# Side-chain swaps in a minibinder against a bacterial cAMP-binding protein

The binder covered a surface of strands and loops, where exposed aliphatic side chains and a tryptophan lay alongside several acidic residues and a lysine. This surface belonged to a bacterial protein annotated as cAMP-binding protein-catabolite gene activator and regulatory subunit of cAMP-dependent protein kinase.

Target sequence: MPLSKGDIVLVPFPFSDLSQTKLRPAVILWVDSQGQDVTVCFISSRNIDQISPEEVALIPEDPEFSETGLKVASKIRVTKIVTIDRKLLQRRLG

Starting 91-residue minibinder: DLLDRVMKNLFRREFKMSKKASKEFLKELKKVAKNPIDEKVIEKIKELMKKAGFSDEVVEIAGNYIREGYEKDPEEGKRELEFFIKILFKR

Binder helix 1 laid L2, L3, V6 and L10 against largely hydrophobic surface, while its R5, N9 and R13 made polar contacts. Helix 4 covered target K5, L29 and W30. All structures and effects came from computation, not experiment.

Each mutant was compared with the reference, the best design at that point. Below, residues belong to the binder unless labeled as the target's.

## The two contact helices

Given L10→R and E68→R, the binder was predicted to bind far worse. L10 had rested on target V78, and E68 had paired with target K5 and touched target W30. The mutant could not be placed reliably. Either a charge against valine or repulsion from lysine could have been responsible.

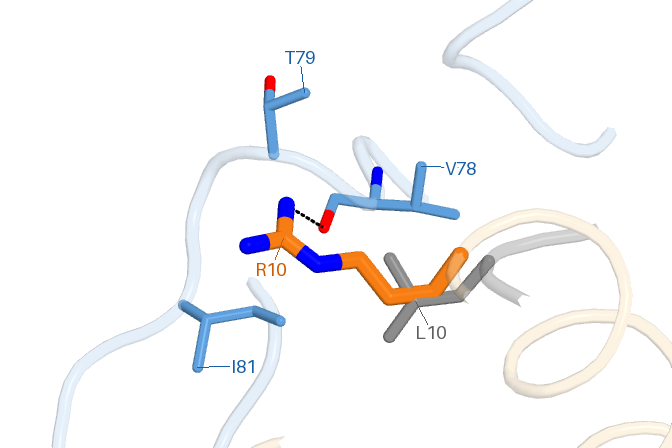
L10→R near target V78, T79 and I81, with the old side chain gray, the new one orange and target residues blue. These views use one predicted model apiece and draw its polar contacts as dashes; a bond that most other predictions lack is treated as absent in the text.

N64→D was flagged for a large predicted loss of affinity. Aspartate still lay against target W30, but Y65 and E68 lost their packing on that ring, and L3 left target L29. The swap apparently disturbed its neighbors.

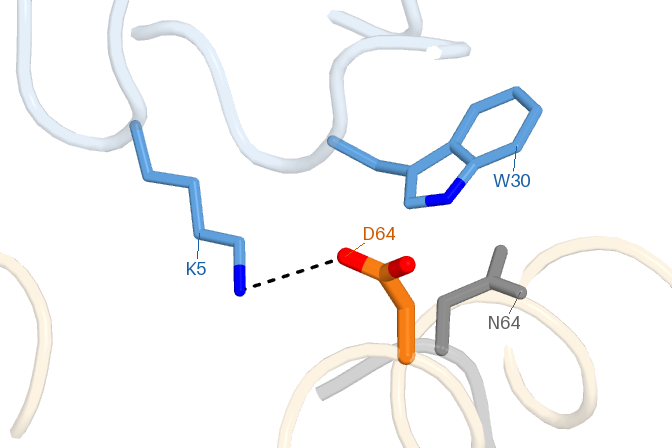
N64→D beside target K5 and W30.

## Helix 1 and the aliphatic surface

Set against the reference, the mutant with D1→N and L2→V was about equal in predicted binding. Position 1 only grazed target E64 in either form. V2 kept the contact with target L58 and added target E64, while L10 slipped off target V78. A smaller hydrophobic residue seemed adequate at position 2.

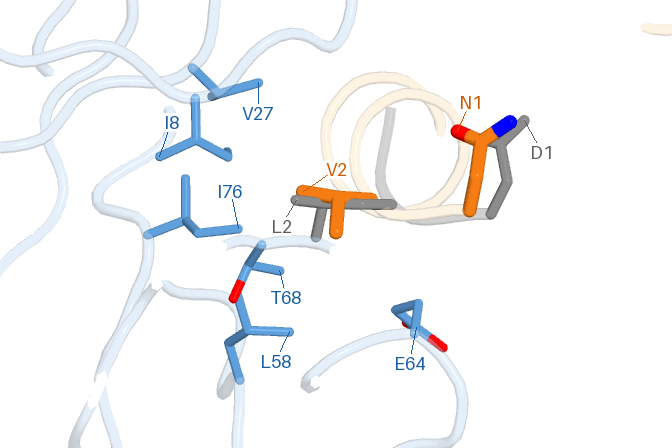
D1→N and L2→V with target I8, L58, E64 and I76.

When L2→H was modeled, the stability of the complex was essentially unaffected. Histidine retained the packing on target L58 and hydrogen-bonded to the backbone of target G6, but R5 lost its salt bridge to target E64. Gain and loss may have canceled.

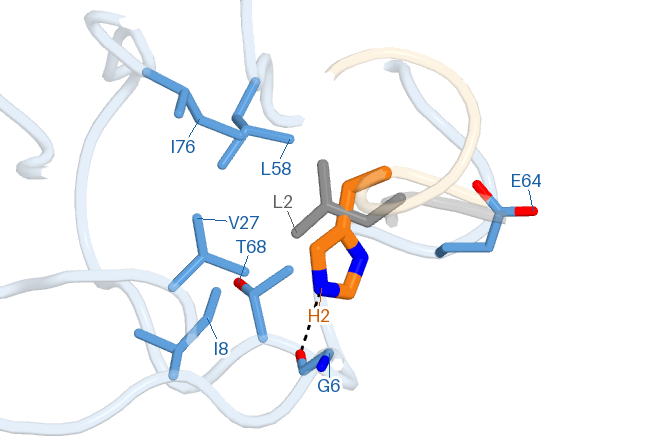
L2→H with target G6, I8, L58 and E64.

With V6→R and E57→K, the binder was expected to bind much more weakly. V6 had nestled against target I76 and V78, whereas E57 only brushed target I81 and T83. No dependable complex emerged. A long, charged arginine at a hydrophobic contact was the likelier cause, although the swaps were not separated.

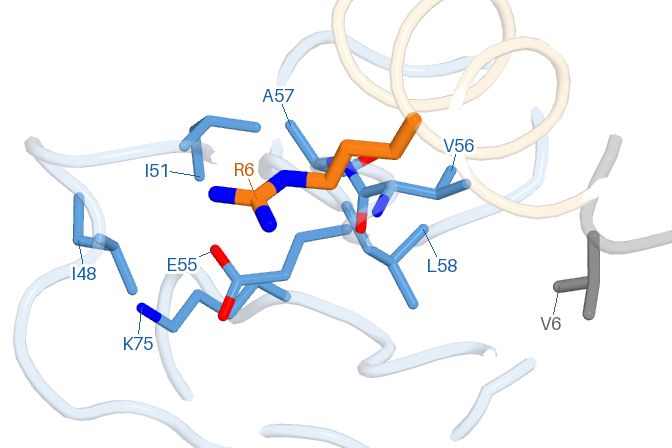
V6→R, overlaid on the reference pose, with target E55, V56, A57 and L58.

L2→D drew a flag for a steep drop in computed affinity. Leucine had covered target L58, and the mutant's placement was uncertain. Since valine and histidine had been tolerated, the problem was probably a negative charge on hydrophobic surface close to target E64.

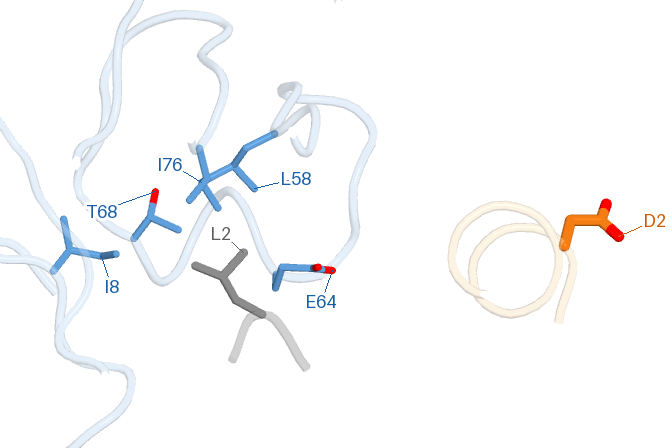
L2→D, overlaid on the reference pose, with target I8, L58, E64 and I76.

Compared with the reference, the mutant carrying L10→P and R13→Y was far inferior in predicted binding. The swaps removed the leucine on target V78 and the arginine paired with target E54, and new contacts could not be assigned. Proline lacks a backbone amide hydrogen and may have broken helix 1, but neither swap was isolated here.

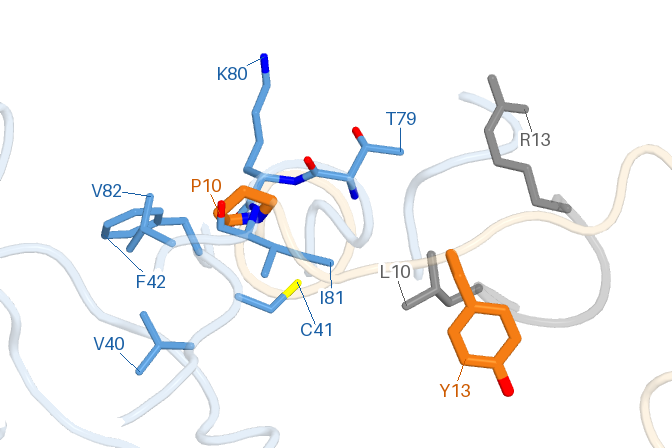
L10→P and R13→Y, overlaid on the reference pose, with target C41, T79 and I81.

## Hydrogen bonds to the target backbone

Modeling Y65→M strongly destabilized the complex. Tyrosine had packed against target K5, L29 and W30 and hydrogen-bonded to the backbone of target L29. Methionine scarcely reached target W30, and L3, I61 and E68 lost contact with target G6, L29 and W30, respectively. A flexible thioether apparently could not replace a flat ring tipped with a hydroxyl.

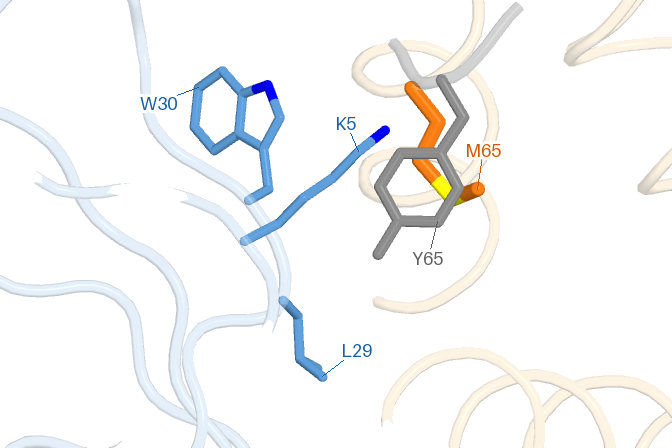
Y65→M with target K5, L29 and W30.

Given N9→Q, the binder was predicted to bind better, and this mutant became the reference. Like asparagine, glutamine hydrogen-bonded to the backbone of target P53 and touched target V56 and V78, while R13 newly reached target P53. The extra methylene may have eased the fit, but such similar contacts did not fully explain the gain.

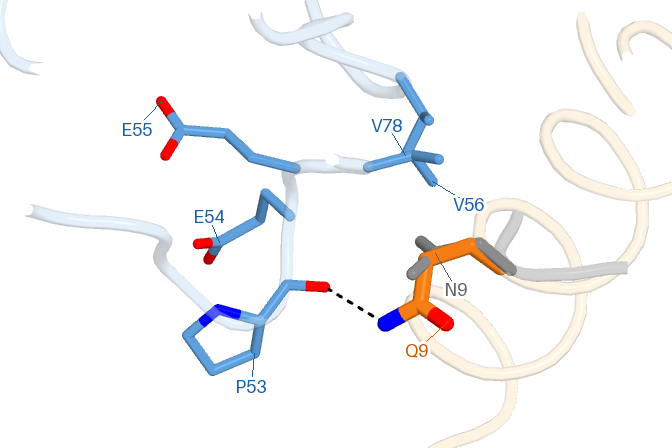
N9→Q with target P53, E54, V56 and V78.

## The patches around target V78 and W30

L10→V was flagged as probably neutral for predicted affinity. In the Q9 reference, leucine spanned target V78, T79 and I81. Valine gave up target T79, which R13 picked up while leaving target P53, and V6 lost target V78. The shift of R13 may have compensated for the shorter side chain.

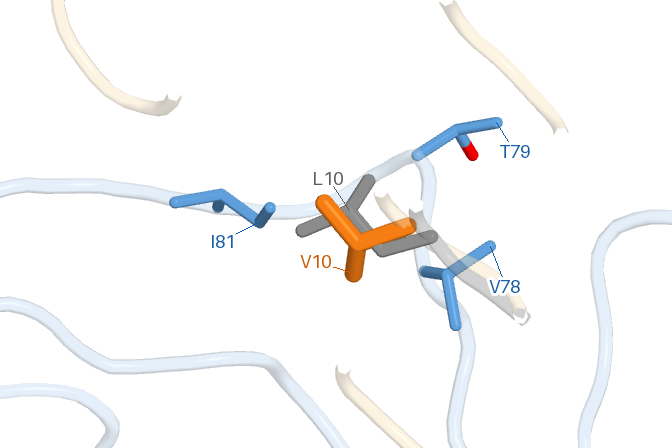
L10→V with target V78, T79 and I81.

Against the reference, the N64→S mutant showed greatly inferior computed binding. Serine stayed on target W30 and even hydrogen-bonded to it, but Y65 came off that ring. V6 also lost target V78, and R13 moved from target P53 to T79. As with aspartate, the packing of Y65 seemed to matter more than the contact made by position 64 itself.

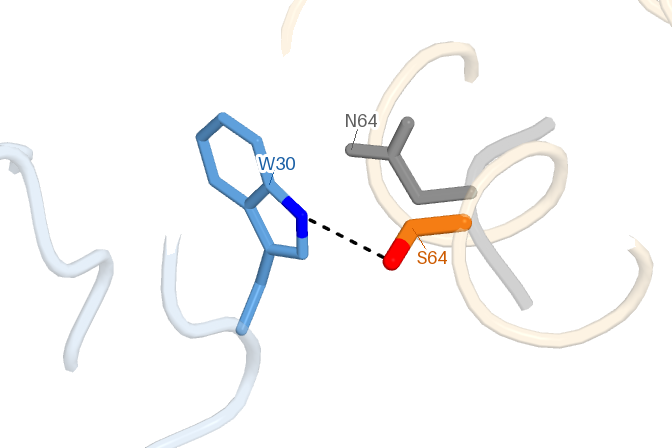
N64→S beside target W30.

When L3→D was modeled, the complex was severely destabilized. Aspartate remained against target K5 and G6 but lost leucine's contact with target L29. V6 reached that residue instead, and R13 left target P53. Even with a lysine nearby, this site appeared to favor hydrophobic cover over a carboxylate.

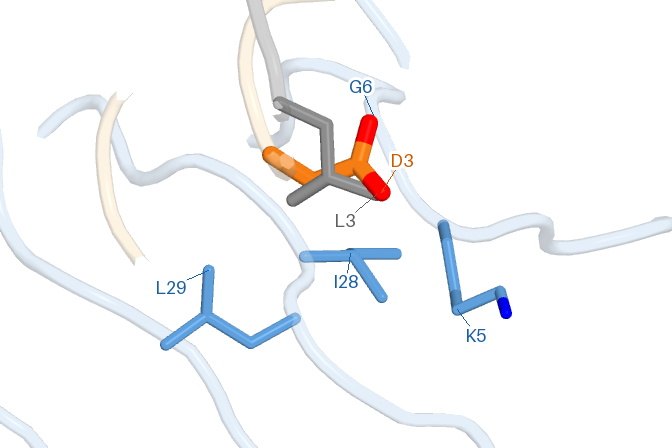
L3→D with target K5, G6, I28 and L29.

## The charged loops and adjoining surface

With R5→K and E68→L, the binder was expected to bind far less well. R5 had formed salt bridges with target D62 and E64 and a hydrogen bond to the backbone of target A57, while E68 had paired with target K5. No trustworthy pose was obtained. Lysine cannot match arginine's spread of hydrogen-bond donors, and leucine cannot form a salt bridge, so either swap could have contributed.

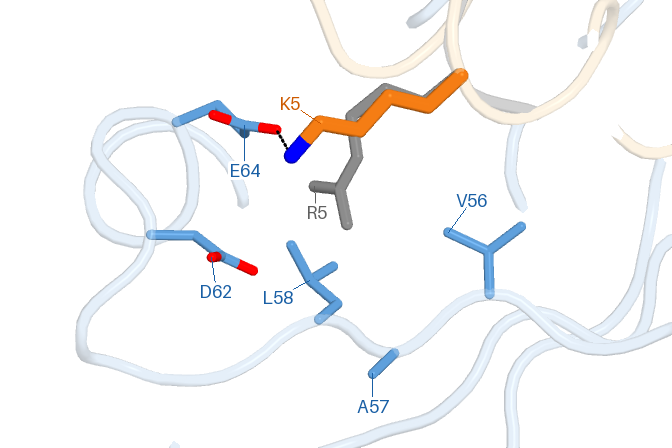
R5→K with target A57, D62 and E64.

Together, R13→Y and E57→P were flagged for a predicted affinity gain, and both joined Q9 in the reference. Tyrosine gave up the salt bridge to target E54 but lay across target P53, E54 and T79. Proline met target I81, where glutamate had made no lasting contact, and Q9 lost target V78. Broader packing from either swap may have outweighed the lost ion pair. The result also pointed to L10→P as the liability in the earlier pairing with R13→Y.

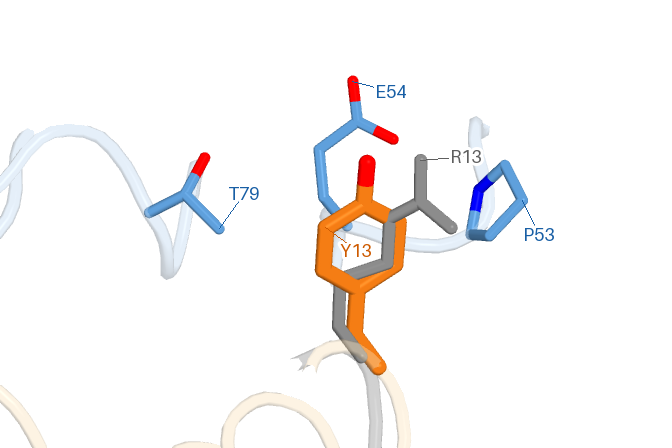
R13→Y with target P53, E54 and T79.

Set against this new reference, the N64→I mutant was inferior in predicted binding. Isoleucine kept the contact with target W30, but Y65 and E68 no longer packed there. E68 hydrogen-bonded to the ring instead and lost its salt bridge to target K5. Charged, small polar and hydrophobic replacements had now each separated Y65 from the tryptophan, suggesting that asparagine's size and neutral amide suited this cluster.

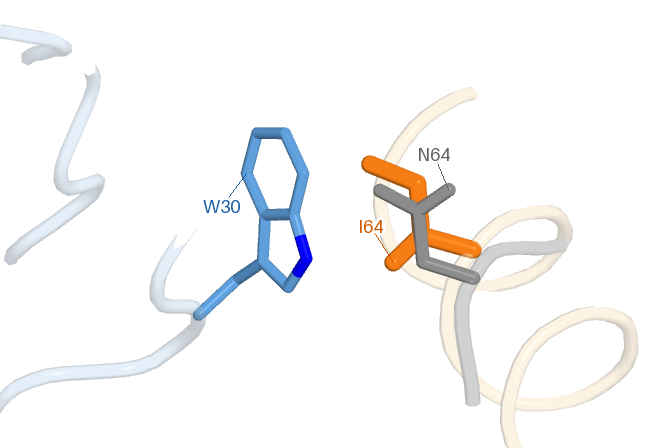
N64→I beside target W30.

When L10→V was modeled alongside Y13 and P57, the complex was destabilized. Valine again lost target T79, V6 left target V78, and P57 left target I81. New contacts of M7 with target L29 and Q9 with target V78 apparently did not compensate. The same swap had been neutral earlier, so the value of leucine's reach seemed to depend on its neighbors.

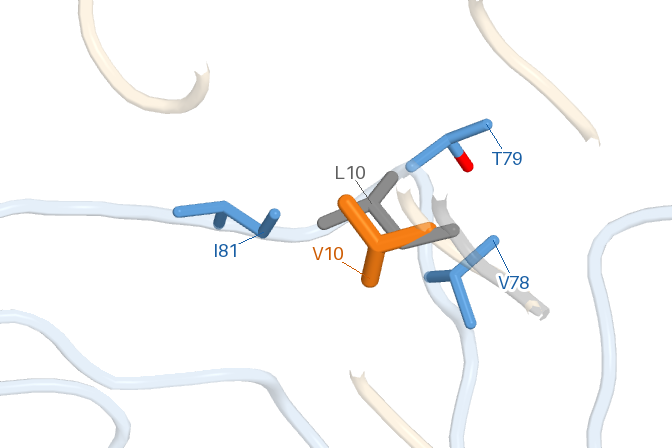
L10→V facing target V78, T79 and I81.

Given the reversion Y13→R, with P57 retained, the binder was predicted to bind worse. Arginine restored the salt bridge to target E54, and Q9 regained target V78, but position 13 lost target T79 and P57 lost target I81. This isolated a benefit of tyrosine in the presence of P57, probably from its broad ring. Proline's own contribution remained unresolved.

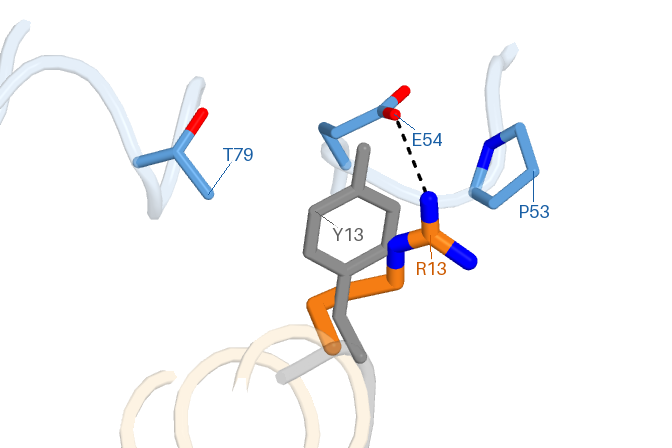
Y13→R with target P53, E54 and T79.

## The whole interface

The best design carried N9→Q, R13→Y and E57→P. Its interface was modeled with confidence, and it was predicted to bind far better than the starting design.

Final sequence: DLLDRVMKQLFRYEFKMSKKASKEFLKELKKVAKNPIDEKVIEKIKELMKKAGFSDPVVEIAGNYIREGYEKDPEEGKRELEFFIKILFKR

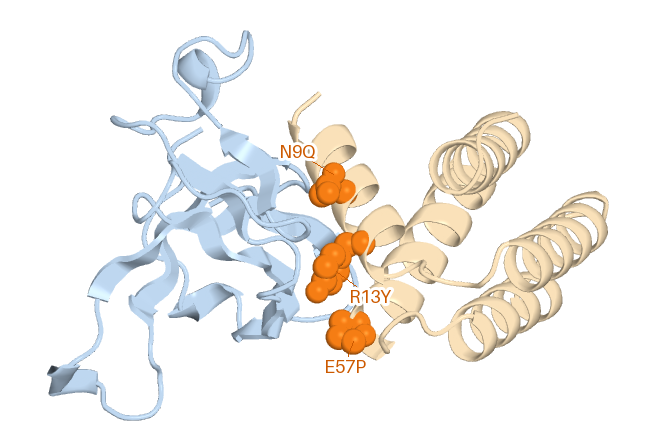
The final complex, with the target pale blue, the binder pale orange and side chains differing from the start as orange spheres.

On helix 1, the predictions favored a hydrophobic face: L3 on target L29, V6 on target I76 and V78, and L10 across target V78, T79 and I81. Position 2 accepted leucine, valine or histidine. Around this face, the favored design kept R5 at target D62 and E64, with glutamine at position 9 reaching the backbone of target P53 and tyrosine at position 13 covering that loop.

On helix 4, they favored N64 and aromatic Y65 around target W30, with E68 retained opposite target K5 and P57 against target I81. They disfavored aspartate at positions 2 and 3 and every tested replacement of N64 or Y65. Paired swaps also cautioned, less directly, against arginine at position 6 or 10, proline at position 10, and changes to R5 or E68. An added hydrogen bond or salt bridge did not improve predicted binding when neighboring packing was lost.